A lysine wedged between an aspartate and a proline marked this loop-rich site on a fimbrial-type adhesion domain-containing protein from Enterobacterales. Every structure and binding verdict here came from computation, with no experiment behind it.

The target sequence: MKKQILKTCAIAALCLGGMSQAIAEEVSAGTLTVSSSVTAETCKFAAIEPVSLTALVSDFTGKAEGTILANTQKFVTIKTEKCPLWNSAKSAKLTVSGTAAGPGGAYFQLVNNTGNAAISDHAVGLTMNDKPVPRGAAINLKDPQYSPGVAGDNAITLKVGLVKIGTAAVVGAADSKANLTVKVAYD

The starting 66-residue minibinder: DEAEAAMRVAYRGMVEQLREEFGLSDEEIERVVDAYMENYKNPDKAFPEMRRKGDKWFIEKYKKAQ

Here is the predicted structure of the unmutated complex.
């Protein structure tokens, strides 16, 4: 039974030839150093998992510009750590930023994975409680129409989905991505 | 400003998806979008009523000329 110093002399405990054996208590004297580190954590978001959306070209057929495809939407729950509860703060406003796409810059640009070329016929759109969360707009988390989630958990629930932009028909595209930044400002 | 303009565009997109469900004309869509924008900008005016009655009531009310 190989363990460090204690094990080299102690062992093995269970059946070492049974008896008041080598594991005698004063087998060695040493200095035990205890170190501790207590670090304050700052207010931040818990890790946000990547989201993958899929759609068929036919899902876009007949869709007007600005239509978020409900069948592509996925929930994203964002939690904060060491932050004020959003319902207890004097002010709590969510803003999502990213590269603009679509009319009014309201949506988030997708770029293809191969050459980072902008996708021109669809983008990413966000909702909270089925209300739009456009790029750059302040969302008052204390406004009940947004119903962000369980305040005691400091959770904010969004849906992320694909949105039709432009008037050209959507064509099949290589895999694409968008990077969105979530911020909450308090008080 | 830019954020307000983006919000209007997004509300129009949302309401357009509801065109068939509510039988909305183009004019009715713009009335409903105007109402959502007023609610966004002045939540105290429409806030309690919308929370109690929800989006279906809100759309049916504001699609009509006020």
């Amino acid at each position: 039974m190989k363990k460090q110093i204690l094990k080299t002399c102690a062992i093995a405990a269970l059946c070492l030839g049974g008896m008041s054996q080598a594991i005698a208590e004063e087998v060695s004297a040493g200095t035990l150093t205890v170190s501790s580190s207590v670090t304050a954590e700052t207010c931040k978001f818990a890790a946000i998992e990547p989201v993958s959306l899929t759609a068929l070209v036919s899902d876009f057929t007949g869709k007007a510009e600005g239509t978020i495809l409900a069948n592509t939407q996925k929930f994203v729950t964002i939690k904060t750590e060491k932050c004020p509860l959003w319902n207890s703060a004097k002010s709590a406003k969510l803003t999502v930023s990213g590269t603009a796409a679509g009319p009014g810059g309201a949506y988030f640009q997708l770029v293809n994975n191969t050459g980072n070329a902008a996708i021109s016929d669809h983008a990413v759109g966000l909702t909270m409680n089925d209300k739009p969360v456009p790029r750059g707009a302040a969302i008052n988390l204390k406004d009940p129409q947004y119903s962000p989630g369980v305040a005691g958990d400091n959770a904010i629930t969004l849906k992320v989905g694909l949105v039709k932009i432009g008037t050209a028909a959507v064509v099949g595209a290589a895999d694409s991505k968008a990077n969105l930044t979530v911020k909450v400002a308090y008080d | 400003d830019e954020a307000e303009a983006a919000m209007r565009v997004a509300y129009r997109g949302m309401v357009e998806q509801l065109r068939e469900e509510f039988g909305l004309s183009d004019e009715e869509i713009e009335r409903v979008v105007d109402a959502y924008m007023e609610n966004y900008k002045n939540p105290d005016k429409a806030f309690p009523e919308m929370r109690r009655k929800g989006d279906k009531w809100f759309i049916e009310k504001y699609k009509k000329a006020q």

Below, residues numbered 65 or higher are the target's, and the rest are the binder's. The binder's first helix lay across Pro103, Ala106, Pro132 and Pro134. Its Tyr40 hydrogen-bonded to the backbone of Ala138, and its Asp55 formed a salt bridge with that lysine, Lys131. Each mutant was built on the best design so far, the incumbent.

G13H/M14F/L18Y was predicted to strengthen binding and became the incumbent. Gly13 had only grazed Gly66, whereas His13 packed against Gly66, Pro103 and Tyr107 and hydrogen-bonded to that tyrosine. Phe14 rested on Lys131 and Pro132, which methionine had hardly reached. Position 18 stayed off the target, and Gln17 lost its contacts. Better filling at 13 and 14 was a plausible cause, though the replacements were not separated.

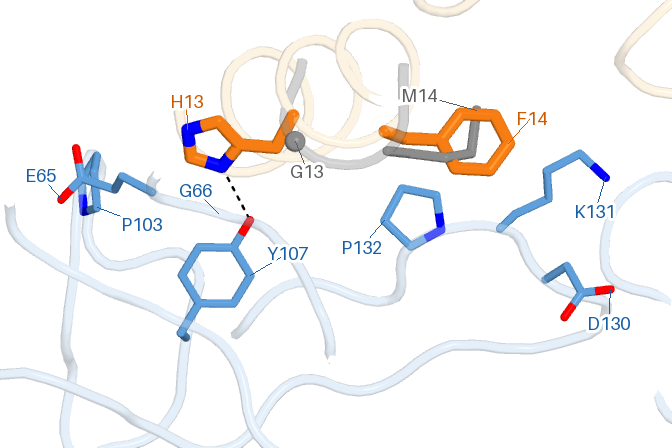
G13H and M14F near Gly66, Tyr107, Lys131 and Pro132, with old side chains gray, new ones orange and target residues blue. Only one of the repeated predictions is pictured each time, with dashes for its possible hydrogen bonds; the discussion ignores those that don't recur across predictions.

Relative to the incumbent, V9L was predicted to bind worse. Leucine touched Pro103 as valine had, but His13 lost its packing there, suggesting that the longer side chain disturbed its neighbor.

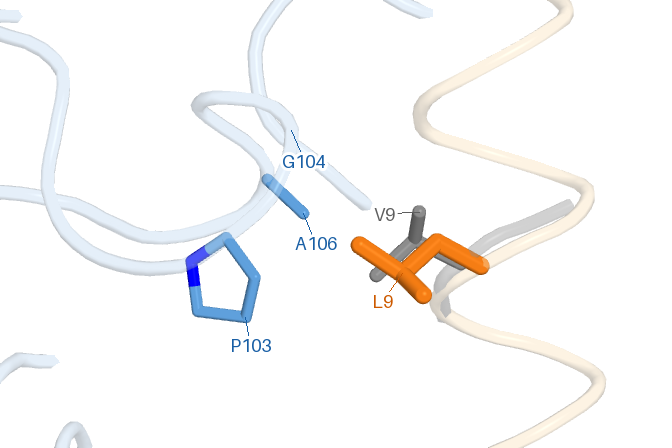
V9L beside Pro103, Gly104 and Ala106.

With A10F/H13A/F47S in place, predicted binding fell sharply. Phe10 extended beyond alanine's partners, Pro132 and Pro134, to Ile68, Ala106, Tyr107 and Val133. Ala13 kept only Gly66, giving up the Tyr107 hydrogen bond, and position 47 remained out of contact. Broader contact at position 10 did not rescue the combination.

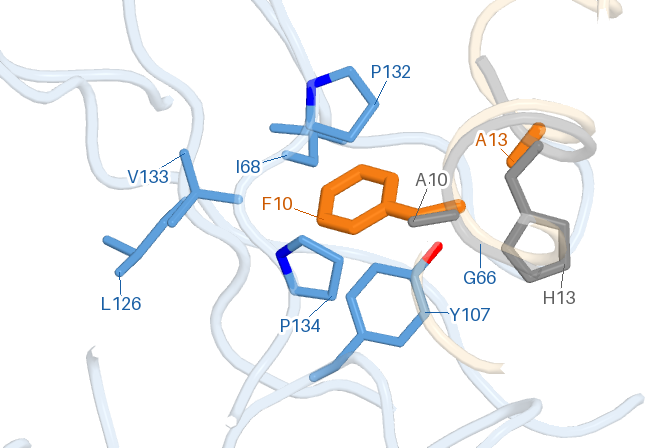
A10F and H13A among Gly66, Ile68, Tyr107, Pro132 and Pro134.

Carrying A6Y/H13N/K61T, the modelled complex appeared far less stable than the incumbent's, and no reliable binding arrangement emerged. Ala6 had sat against Ala106 and His13 against Tyr107, while Lys61 had no lasting contact. Crowding by tyrosine or removal of the histidine ring could have been responsible.

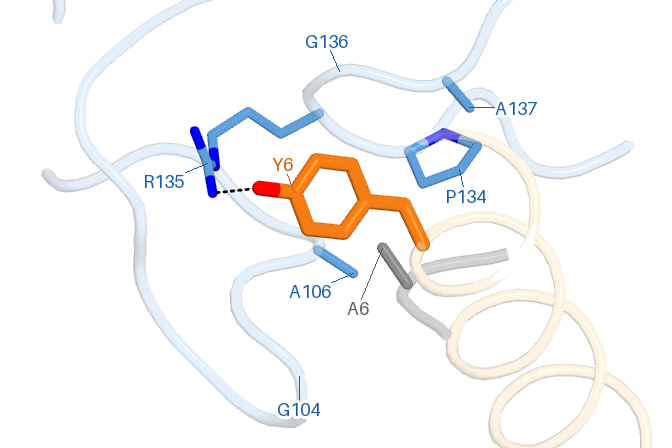
A6Y near Ala106, Pro134 and Ala137.

Predicted binding after F14I was much worse than the incumbent's. Isoleucine kept Pro132 but lost Lys131. Asp55 also stopped packing on that lysine, and Tyr11 lost hydrogen bonds to Gln145 and Tyr146. A flat ring probably covered the lysine's hydrocarbon stem better than a short, branched chain could.

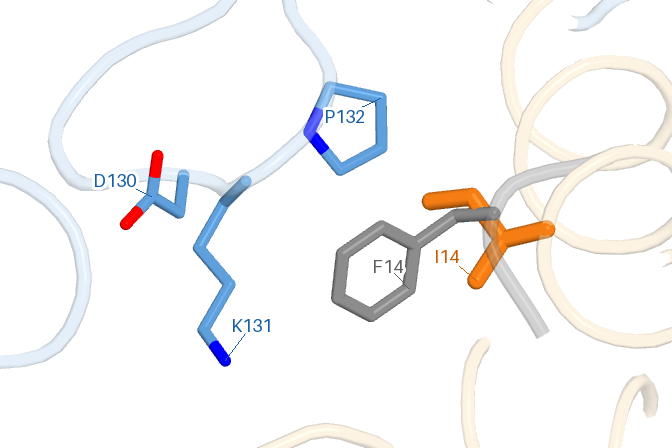
F14I beside Asp130, Lys131 and Pro132.

On the prediction, M7I weakened binding greatly. Isoleucine retained methionine's contact with Pro134 and added Ala137, so the contacts did not explain the loss. Branching at the beta carbon, next to the backbone, may have suited this helical position poorly.

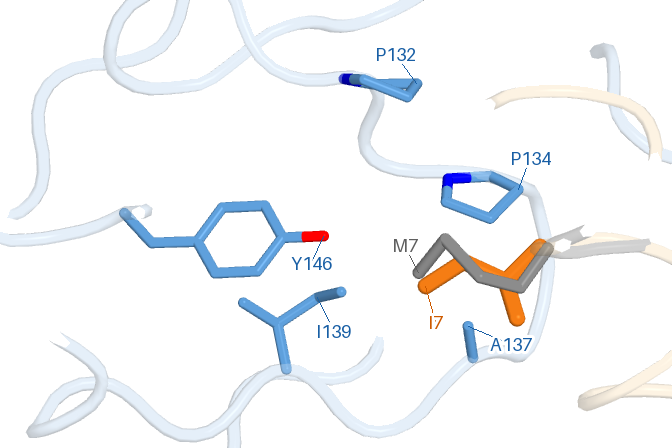
M7I near Pro134 and Ala137.

M7F was predicted to bind better than the incumbent, and replaced it. Phenylalanine packed on Pro134 just as methionine had, but Val9 gained Gly104 and Ala106, and Tyr11 gained a hydrogen bond to the Pro132 backbone. Aromatic rings pack well against proline, and this one may have seated the whole helix better.

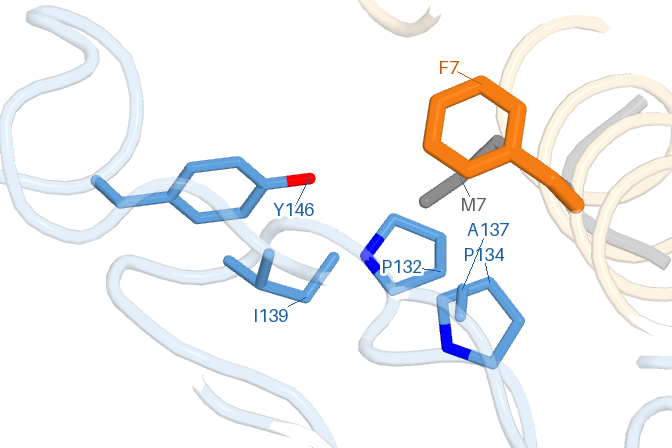
M7F near Pro132, Pro134 and Ala137.

With A3K/F14I/D55Y, the binder was expected to hold the target far more weakly, and it could not be placed with confidence. Ala3 had only brushed Gly136 and Ala137, but Phe14 and Asp55 had both engaged Lys131. F14I alone had already been costly, so the other replacements could not be judged.

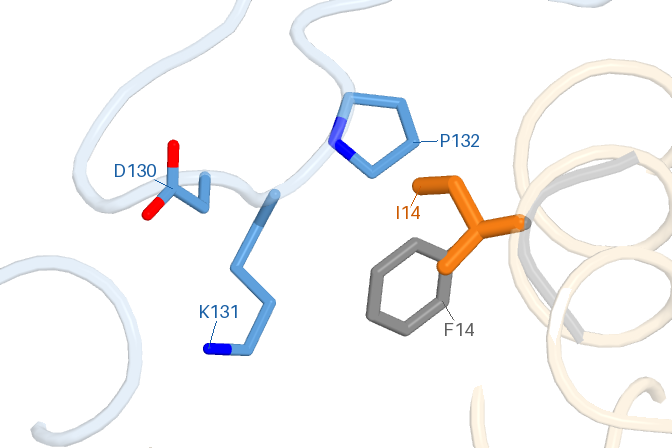
F14I beside Lys131 and Pro132, with the mutant laid onto the earlier design's pose.

The A3N/H13R/E49A complex appeared much less stable in the model. Asn3 gained a backbone hydrogen bond to Gly136, and position 49 touched nothing steadily. Arg13 bonded to the Glu65 backbone and lay on Gly66 and Thr67, abandoning histidine's partner Tyr107, while Val9 lost Ala106. The new bonds seemingly did not repay these losses.

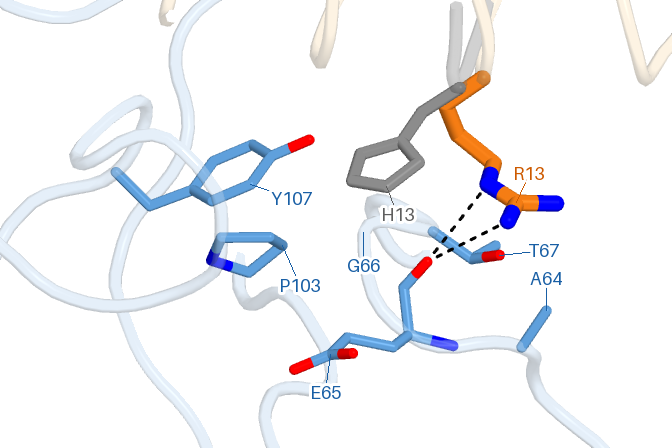
H13R near Glu65, Gly66, Thr67 and Tyr107.

Computed binding after F7V fell below the incumbent's. Valine kept Pro134 and reached Ala137, as isoleucine had, but Tyr11 lost its packing on Pro134 and its bond to the Pro132 backbone. This supported the idea that the ring helped position Tyr11.

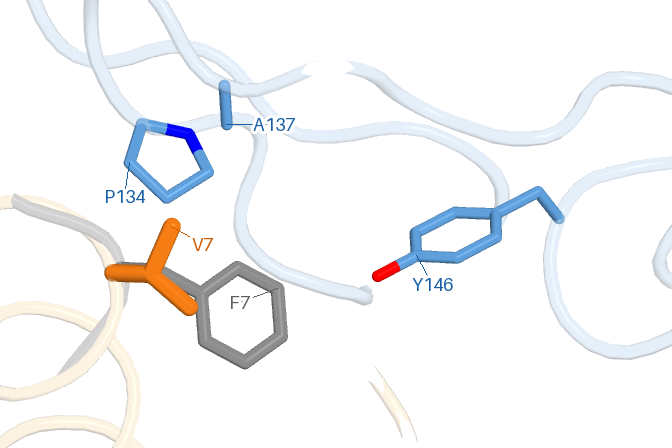
F7V near Pro134, Ala137 and Tyr146.

D55E was predicted to make little difference, and the incumbent stayed. Glutamate preserved the Lys131 salt bridge without aspartate's packing, suggesting that charge mattered more than exact length.

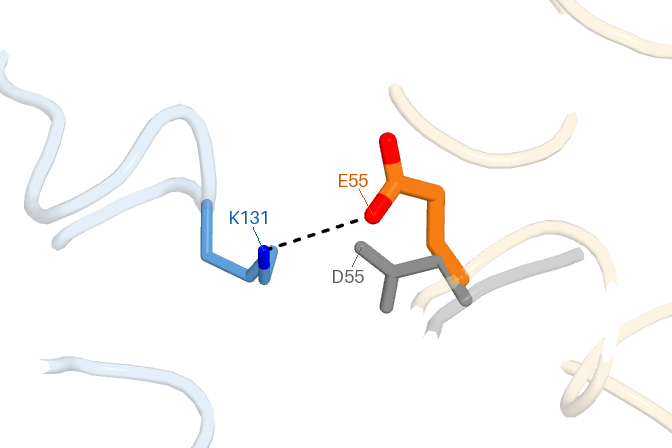
D55E opposite Lys131.

Against the incumbent, E2F/N39D/Y40I was expected to bind far worse. Phe2 gave up a salt bridge to Arg135. Asp39 bonded to Gln145 but put a negative charge near Asp143, which asparagine had hydrogen-bonded. Ile40 lost tyrosine's packing on Ala137 and its bond to the Ala138 backbone. Any of these could have hurt.

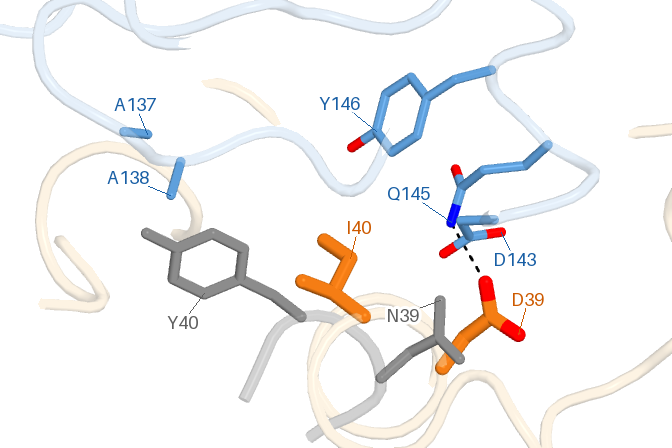
N39D and Y40I near Ala137, Ala138, Asp143 and Gln145.

With F7M/V9A/Y40F, the binder's expected grip was much poorer. Met7 still touched Pro134, but Tyr11 lost the same contacts as with valine at 7. Ala9 scarcely reached Pro103, Gly104 and Ala106, where Val9 had packed. Phe40, lacking the hydroxyl, lost the Ala138 bond and only skimmed the surface. The blame could not be divided.

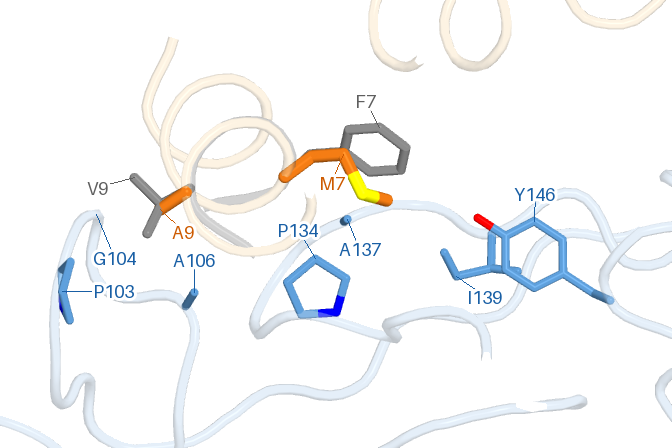
F7M and V9A near Pro103, Ala106 and Pro134.

Carrying A46I, the predicted complex appeared about as stable as the incumbent's, and the replacement was not kept. Neither side chain made lasting contact from this binder loop, although Tyr11 picked up Lys131.

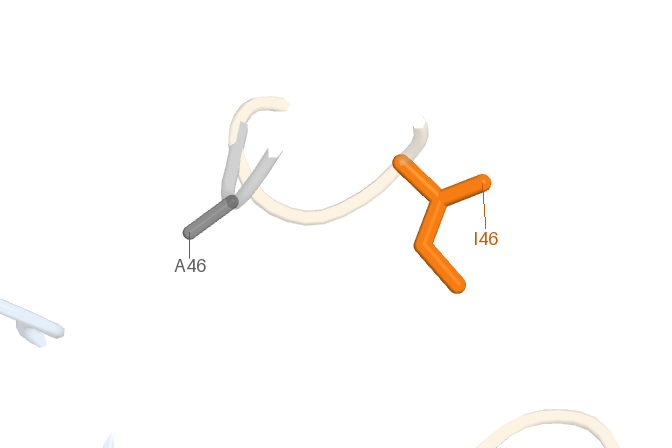
A46I, with the old binder laid onto the new pose and no target residue close enough to draw.

Predicted binding after D1S/E16R/M50D was better, making this mutant the incumbent. Positions 1 and 16 stayed clear of the target, and Asp50 gave up methionine's packing on Gln145. Elsewhere Asn39 bonded to Gln145, Arg52 packed on Pro144 and Tyr11 on Lys131, while Val9 lost Gly104. The benefit seemed indirect, perhaps a resettling of the binder's loop, and no single replacement could claim it.

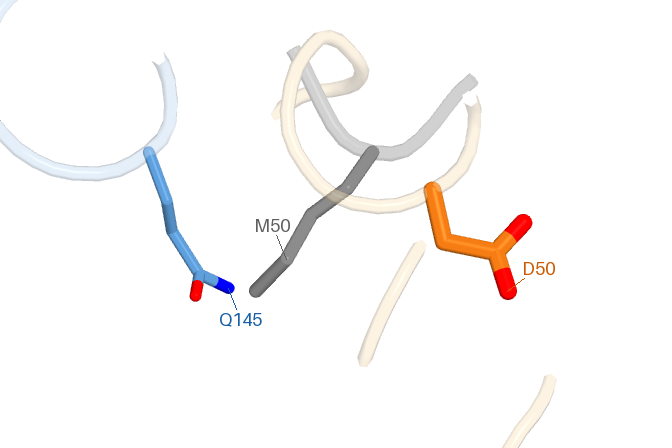
M50D near Gln145.

On the prediction, F14W left binding about the same, so phenylalanine stayed. Tryptophan kept the packing on Lys131 and Pro132 and added a hydrogen bond to the Asp130 backbone. An aromatic face appeared to be what counted.

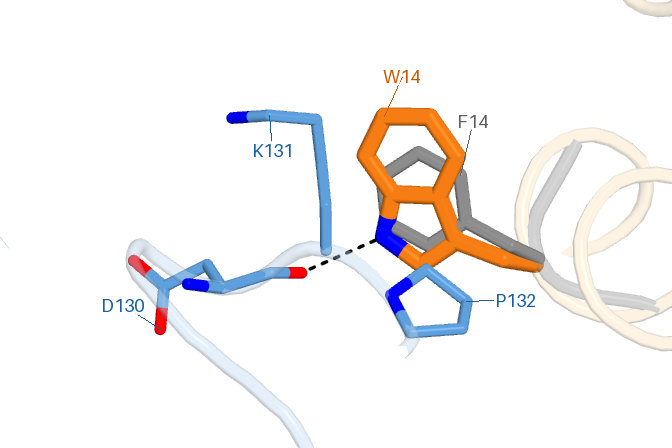
F14W beside Asp130, Lys131 and Pro132.

A10E/F14L/Y40D was predicted to bind far worse than the incumbent and yielded no trustworthy model of the complex. It put a charge where Ala10 had nestled against Pro132 and Pro134, removed the ring over Lys131, and took away Tyr40's hold on Ala137 and Ala138. Each was a plausible liability.

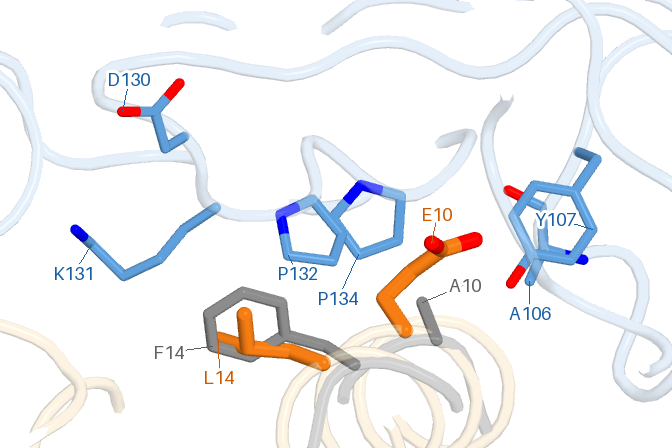
A10E and F14L near Lys131, Pro132 and Pro134, with the mutant laid onto the earlier design's pose.

The best design combined G13H/M14F/L18Y, M7F and D1S/E16R/M50D. Its interface was modelled with confidence, and its predicted binding was far better than the starting design's.

Its sequence: SEAEAAFRVAYRHFVRQYREEFGLSDEEIERVVDAYMENYKNPDKAFPEDRRKGDKWFIEKYKKAQ

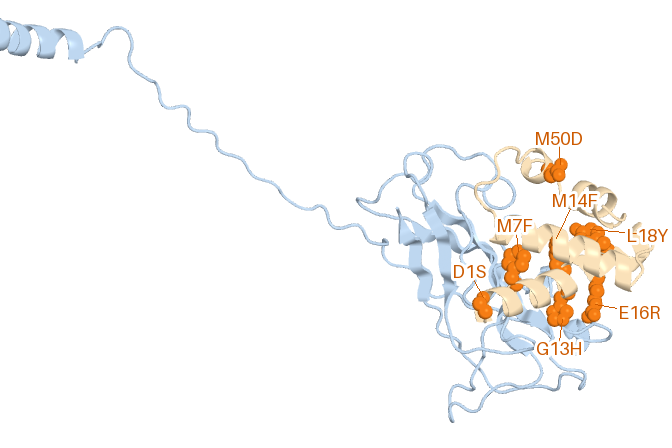
The final complex, with the target pale blue, the binder pale orange and side chains differing from the start as orange spheres.

The predictions favored a first helix presenting rings to the target's prolines: phenylalanine at 7 on Pro134, and phenylalanine or tryptophan at 14 over Lys131 and Pro132. Beta-branched replacements did worse at both. Between them, Tyr11 packed on the same stretch and bonded to the Pro132 backbone and Tyr146. Valine suited position 9, beside Pro103, better than leucine.

Mutants with several replacements gave weaker evidence, but favored alanine at 6 and 10, histidine at 13 against Tyr107, and tyrosine at 40 for the Ala138 backbone. Around the edge, either acid at 55 served Lys131, while Asn39, Arg51 and Arg52 met the loop from Asp143 to Gln145, with Arg51 forming a salt bridge to Asp143. The changes to avoid, on these predictions, were removing the rings and, more tentatively, adding bulk or charge at the two alanines or placing an acid near Asp143.